# Nanobody design against UPF0235 protein C4545_03515

The target is UPF0235 protein C4545_03515 from Anaerolineaceae: MNELHIEIKVIPNASKTELIGFMENDVLKIKVKGVPEKGKANQELIRYLEEIFNVKRGAVRIIAGETSRLKHICITGKEKSDLQKLVDRR

Starting nanobody, numbered sequentially along the chain: QVQLQESGGGLVQPGGSLRLSCAASGSGFIIKYMGWYRQDPGKGRELVALIVDSGETYYAGSVKGRFTISRDNAKNTVYLEMSSLKPEDTAVYYCNAFVKPPGEEDESFWGQGTQVTVSS

In silico complex, binder last:
Amino acid sequence: MNELHIEIKVIPNASKTELIGFMENDVLKIKVKGVPEKGKANQELIRYLEEIFNVKRGAVRIIAGETSRLKHICITGKEKSDLQKLVDRR
Amino acid sequence: QVQLQESGGGLVQPGGSLRLSCAASGSGFIIKYMGWYRQDPGKGRELVALIVDSGETYYAGSVKGRFTISRDNAKNTVYLEMSSLKPEDTAVYYCNAFVKPPGEEDESFWGQGTQVTVSS
Repeated sequence: MNELHIEIKVIPNASKTELIGFMENDVLKIKVKGVPEKGKANQELIRYLEEIFNVKRGAVRIIAGETSRLKHICITGKEKSDLQKLVDRR
Repeated sequence: QVQLQESGGGLVQPGGSLRLSCAASGSGFIIKYMGWYRQDPGKGRELVALIVDSGETYYAGSVKGRFTISRDNAKNTVYLEMSSLKPEDTAVYYCNAFVKPPGEEDESFWGQGTQVTVSS
């Protein structure tokens, strides 16, 4: 089973959660809505990623950076090409 | 600031073996994970293997069973043992470290890359 590993830079406290695009070094920039209670911003990011990648609950994991804006994310059942297609559609 | 020094790349025949090493140096940081990515010409970097501070490991499907990642915590050094090498393993291999500096946001650092070429 393939796993997609990506680094995501979170822009917090946005009005809407949305994928912005790639930054340097293949880092993906994503705005995340809301004001964080602990765990709430991460839950929103995970739900958003589940939605745009069309994967089931539990397929998206934060491997590192849980309390940081820079995060390493693992997505089960996806490949780099799936990410590129999402970014290209924007 | 973290510096990563890679070694062990080179030219090898199909079916051969190589060992890559990457030493992390610097001060005032906690290493959350270290690992290896590789890059084909014209493509982005793809994960090869990763070892997190708990000891948990992750491998790309294409290398699972052939490559083994390990870490020497005393030396802040990660190793990639590559066996049964194939021409499709040819790439520039980059060491990666994800670190937590004191009072800072987490950061990702990369080595300069080491070439692995598998050719008869």

Nothing was measured in a lab, so every structure and outcome here is a computed prediction.

## Tryptophan in place of Tyr33, asparagine in place of Glu105

The binder's Tyr33, in CDR1, hydrogen-bonded to target Glu7 and His72 and lay against Ala64. Its Glu105, in CDR3, hydrogen-bonded to target Ser68 and the Arg69 backbone.

The model said this pair greatly weakened the interface, so the start remained the baseline. No reliable pose emerged, and either added bulk or lost charge could have been responsible.

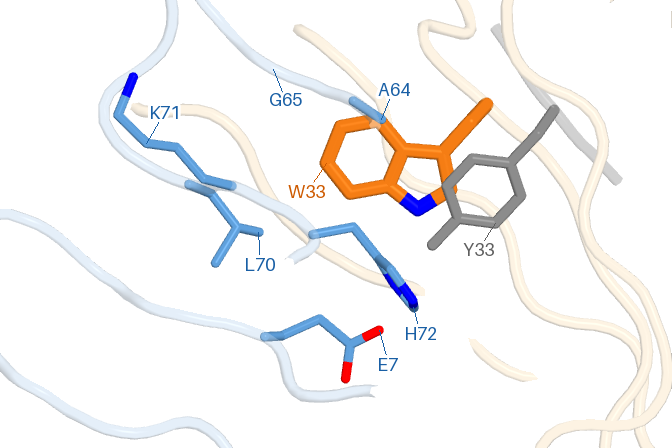
Tryptophan in place of Tyr33 near Glu7 and His72, with old side chains gray, new ones orange and target residues blue. Throughout, dashed lines are the polar contacts of just the one model drawn; the text goes by what most predictions agree on, which may be fewer bonds.

## Leucine in place of Tyr58, isoleucine in place of Phe98

Tyr58, in the binder's CDR2, touched target His5 and Ile63 and hydrogen-bonded to Arg61. Phe98, in CDR3, rested on target Ala64, Gly65, Leu70 and Lys71.

For binding, this design was presumably far inferior to the baseline. It could not be placed with confidence, perhaps because two broad rings were lost at once.

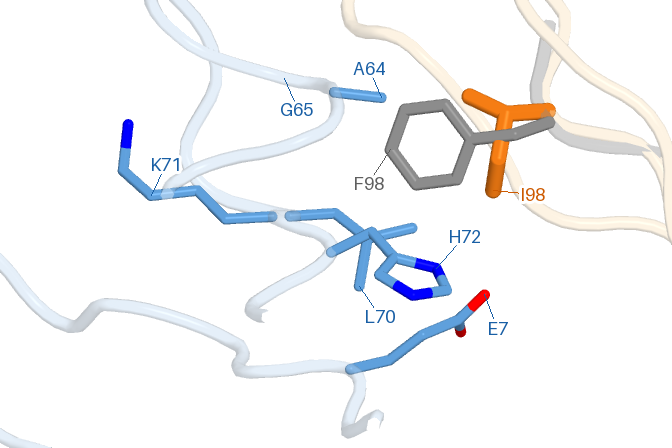
Isoleucine in place of Phe98, overlaid on the earlier pose near target Ala64 and Leu70.

## Methionine in place of Val52, proline in place of Phe98

The binder's Val52, in CDR2, only grazed target Ile63, while Phe98 covered the patch around Ala64 and Leu70.

Modelled with the target, this variant seemed a much weaker binder and had no dependable pose. Proline may have distorted CDR3, though methionine could also have contributed.

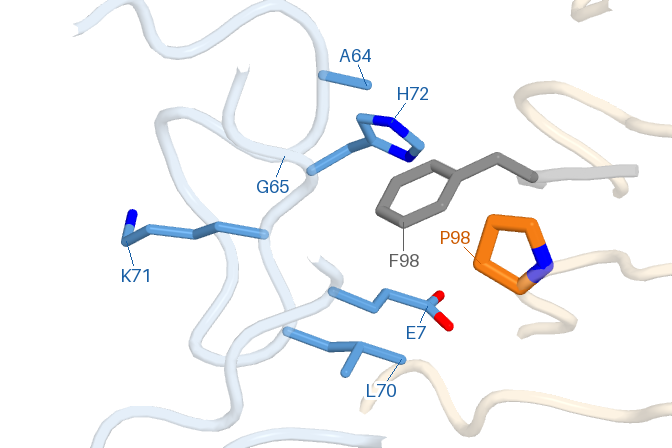
Proline in place of Phe98 near target Ala64 and Leu70.

## Isoleucine in place of Tyr33, tryptophan in place of Phe98

Both binder residues touched target Ala64, with Tyr33 also hydrogen-bonding to Glu7 and His72.

This binder was a stronger predicted hit and became the baseline. Ile33 kept its packing on Ala64 and His72 without the hydrogen bonds, while Trp98 gave up Gly65 and reached Glu7 and His72. The smaller residue may have made room for the larger, but neither can be credited alone.

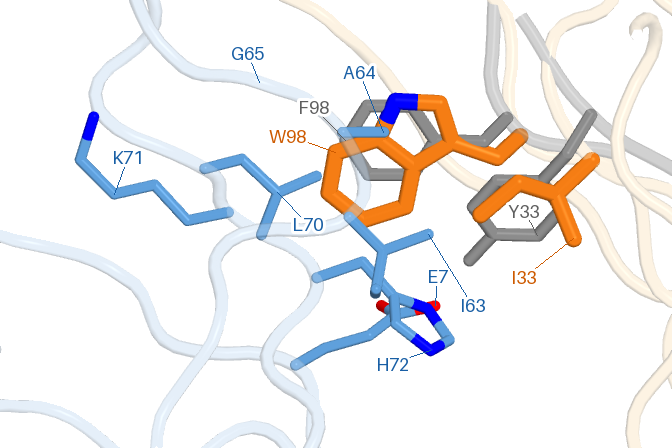
Isoleucine in place of Tyr33 and tryptophan in place of Phe98 near target Glu7, Ala64 and His72.

## Lysine in place of Glu105

In the new baseline, the binder's Glu105 hydrogen-bonded to target Ser68 and formed a salt bridge with Arg69.

Lysine was expected to lower affinity and was dropped. It merely brushed target Thr67, and binder Ser108 lost its hydrogen bond to Glu7. A positive side chain probably suited the neighborhood of Arg69 poorly.

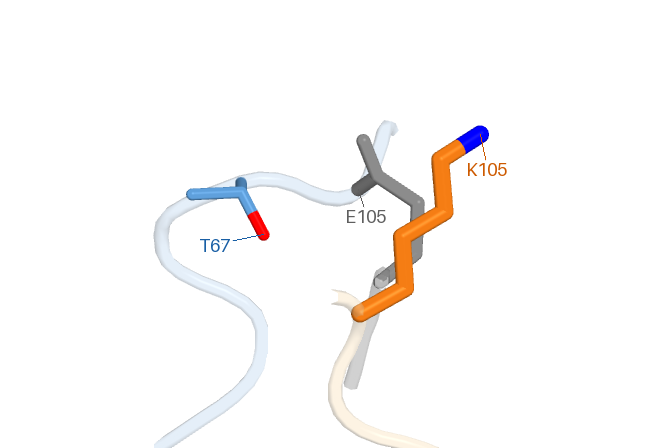
Lysine in place of Glu105 near target Thr67, with the old binder overlaid on the new pose.

## Valine in place of Leu50

Leu50, in the binder's CDR2, leaned on target His5.

The model said valine weakened the interface, so leucine stayed. One carbon shorter, valine hardly reached His5, which likely cost useful packing.

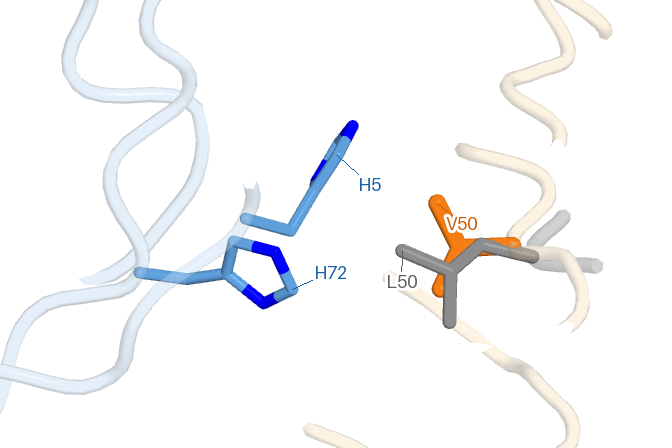
Valine in place of Leu50 near target His5 and His72.

## Aspartate in place of Glu107

The binder's Glu107, in CDR3, made only glancing contact with target Leu70.

Aspartate presumably left binding on par with the baseline, and it was not adopted. Its contact was equally marginal, suggesting that side-chain length mattered little here.

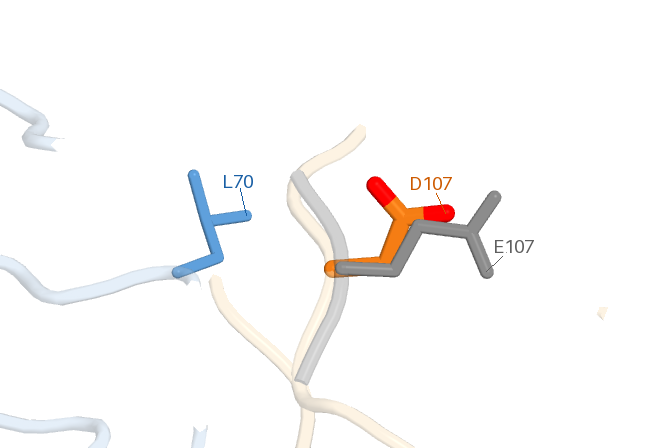
Aspartate in place of Glu107 near target Leu70.

## Arginine in place of Glu105, glutamate in place of Asp106

Binder Glu105 paired with target Arg69, while neighboring Asp106 hydrogen-bonded to Ser68 and the Gly65 backbone.

The modelled variant seemed a weaker binder and was set aside. Glu106 kept those bonds and added one to the target's Glu66 backbone. Arg105 bonded to the Thr67 backbone but put a positive charge near Arg69. Repulsion would fit the lysine result, although the two changes were not separated.

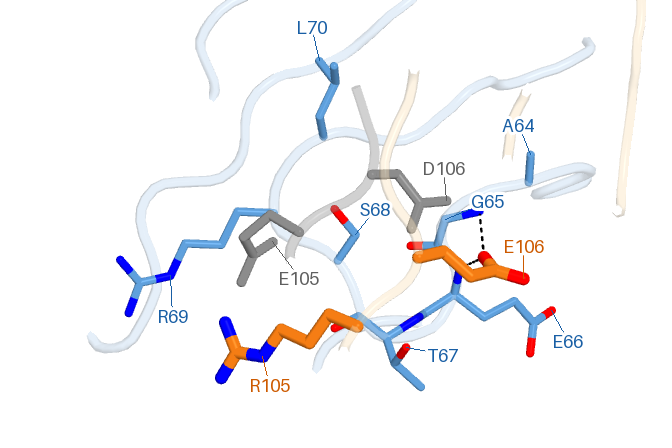
Arginine in place of Glu105 and glutamate in place of Asp106 along target Gly65 to Arg69.

## Histidine in place of Tyr58

The binder's Tyr58 now lay against target Glu3 and His5 and hydrogen-bonded to Arg61.

The histidine version was a stronger predicted hit and took over as baseline. His58 stayed against His5 but traded the Arg61 bond for one to Glu3. Its shorter ring may have positioned a donor well for that carboxylate.

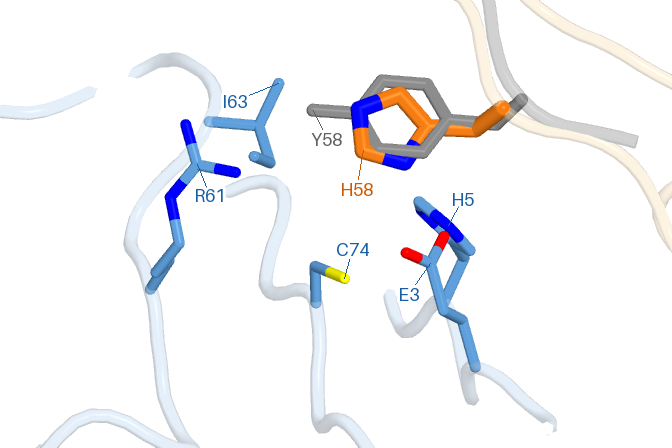
Histidine in place of Tyr58 near target Glu3, His5 and Arg61.

## Methionine in place of Trp98, aspartate in place of Glu105

Binder Trp98 spanned target Glu7, Ala64, Leu70, Lys71 and His72. Glu105 bonded to Ser68 and the Arg69 backbone, but lacked the salt bridge in this baseline.

Together the changes were expected to raise affinity, and both were kept. Met98 touched only Ala64, Leu70 and Lys71, while Asp105 packed against Arg69 and restored the salt bridge. That charge pairing plausibly helped, though it was not isolated.

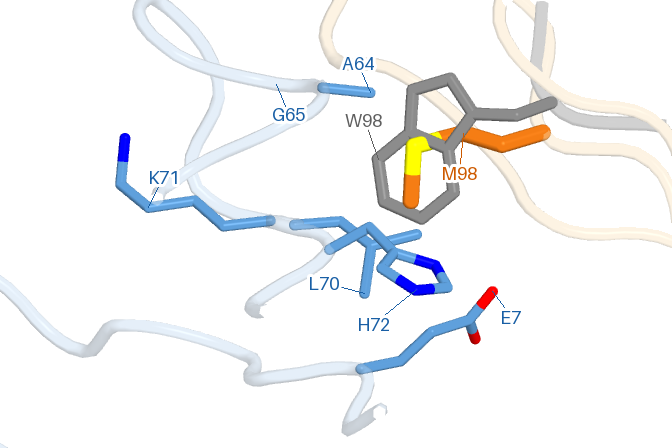
Methionine in place of Trp98 near target Ala64, Leu70 and Lys71.

## Leucine in place of Met98

The binder's Met98 lay across target Ala64, Leu70 and Lys71.

The model said leucine sharply weakened the interface, so methionine remained. Only the Leu70 contact survived. Being hydrophobic was apparently not enough, as the shorter, branched chain covered too little of the patch.

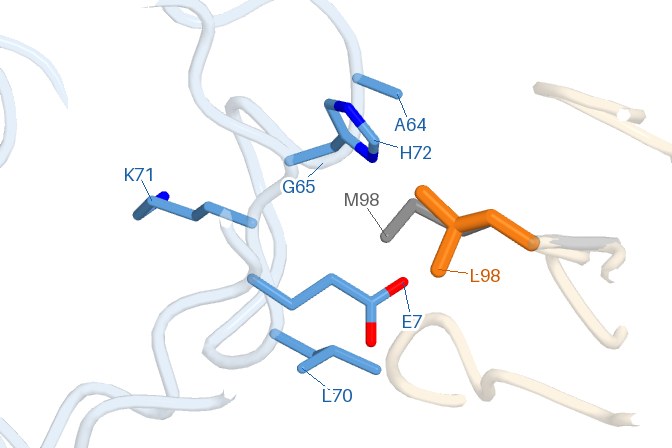
Leucine in place of Met98 near target Ala64, Leu70 and Lys71.

## Glutamate in place of Val52, tyrosine in place of Asp105

Binder Val52 skimmed target Ile63, and Asp105 held the salt bridge to Arg69.

This pair presumably made binding far inferior to the baseline. With no trustworthy pose, both the lost salt bridge and a new charge beside nonpolar Ile63 remained possible causes.

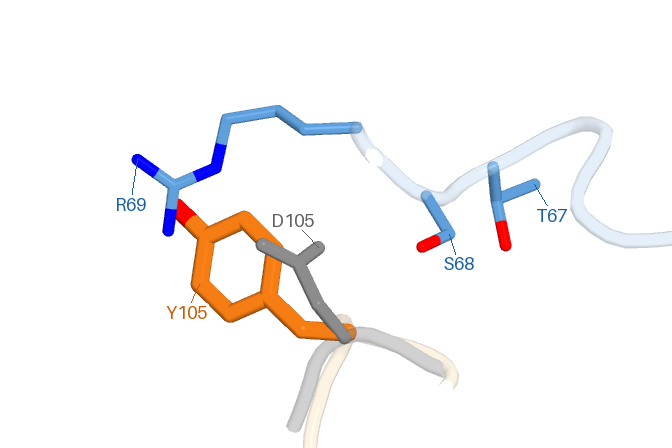
Tyrosine in place of Asp105, overlaid on the earlier pose near target Ser68 and Arg69.

## Glutamine in place of Ile33

The binder's Ile33 nestled against target Ile63, Ala64 and His72.

In the modelled complex, the glutamine variant seemed a much weaker binder, so isoleucine stayed. Gln33 gained a hydrogen bond to His72 but lost Ile63, and binder Leu50 shifted from His5 to His72. Nonpolar packing was probably worth more here than the added bond.

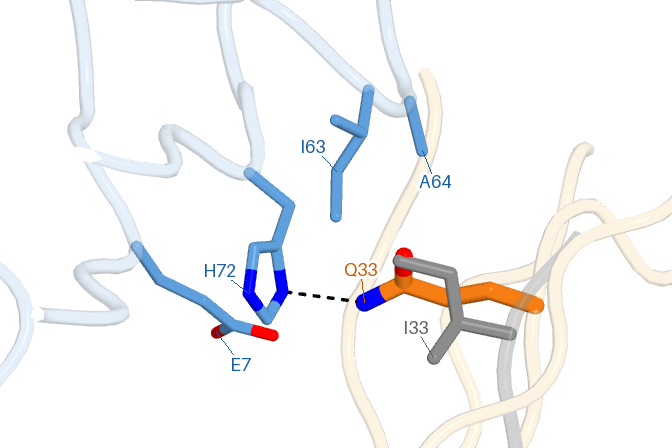
Glutamine in place of Ile33 near target Ile63, Ala64 and His72.

## Phenylalanine in place of Met98

Binder Met98 still contacted target Ala64, Leu70 and Lys71.

With phenylalanine, the binder was a stronger predicted hit and became the baseline. The ring kept those contacts and added Glu7, Gly65 and His72, while binder Val52 settled against Ile63. A broad, flat side chain likely filled the site more completely.

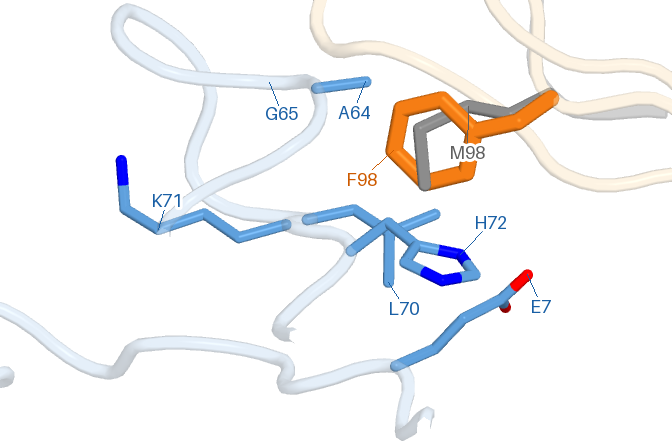
Phenylalanine in place of Met98 near target Glu7, Gly65, Leu70 and His72.

## Isoleucine in place of Phe98, glutamate in place of Asp105

The binder's Phe98 covered the patch from target Ala64 to His72, and Asp105 paired with Arg69.

These changes were expected to lower affinity greatly and were dropped. No convincing pose was found. Isoleucine was the likelier cause, since earlier baselines had carried Glu105 and the similarly branched leucine had fared badly at 98.

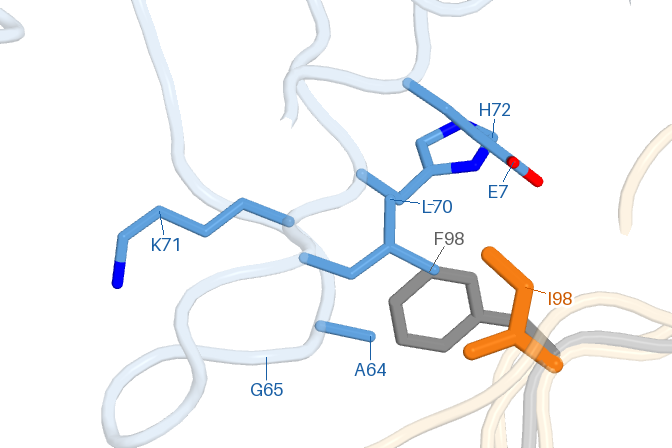
Isoleucine in place of Phe98, overlaid on the earlier pose near target Ala64, Leu70 and His72.

## Tyrosine in place of Ile33, methionine in place of Phe98

Binder Ile33 touched target Ile63, and shared Ala64 and His72 with Phe98.

The model said the pair greatly weakened the interface, leaving the baseline unchanged. Tyr33 regained its hydrogen bonds to Glu7 and His72 but missed Ile63, Met98 covered less than the ring had, and binder Leu50 left His5. Again, hydrogen bonds at 33 apparently did not make up for lost packing.

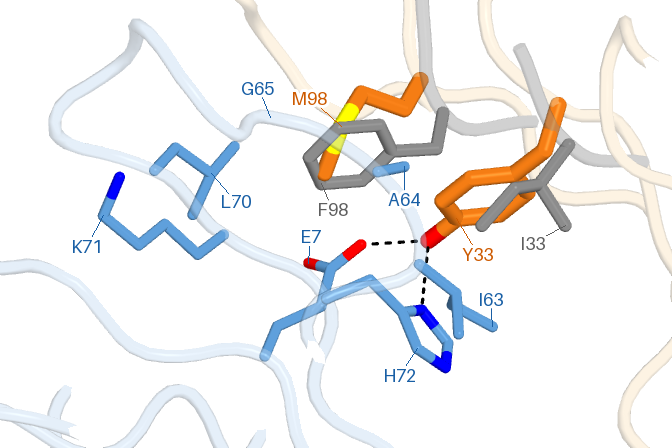
Tyrosine in place of Ile33 and methionine in place of Phe98 near target Glu7, Ile63 and His72.

## What this target wants from a binder

The best design came from putting phenylalanine in place of Met98, and it was predicted to bind far better than the start, with a confidently modelled interface. Position 98 had come full circle, leaving Ile33, His58 and Asp105 as the net changes.

Final sequence: QVQLQESGGGLVQPGGSLRLSCAASGSGFIIKIMGWYRQDPGKGRELVALIVDSGETHYAGSVKGRFTISRDNAKNTVYLEMSSLKPEDTAVYYCNAFVKPPGEDDESFWGQGTQVTVSS

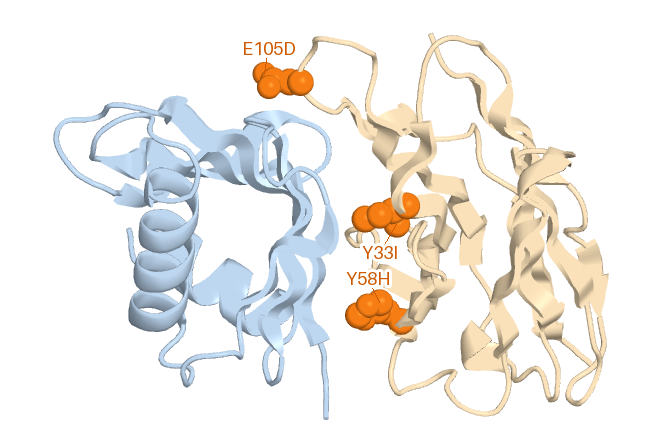
The final complex, with the target pale blue, the binder pale orange and side chains that differ from the start as orange spheres.

The predictions favor close packing on the target's strands around Ala64, Leu70 and His72. Binder position 98 did best with phenylalanine, though tryptophan and methionine also appeared in improved designs. Beside it, position 33 favored nonpolar isoleucine, reaching target Ile63. Against target His5, the binder preferred leucine at 50 and histidine at 58, the latter also bonding to Glu3.

At the target's Ser68 and Arg69 loop, the predictions favor an acid at binder 105, with aspartate in the best design. That design also retained a salt bridge from binder Glu56 to Arg61 and a hydrogen bond from binder Ser108 to Glu7, although neither binder residue was varied.

The predictions argue against a positive charge at 105, branched aliphatic residues at 98, shortening Leu50, and trading packing at 33 for a hydrogen bond.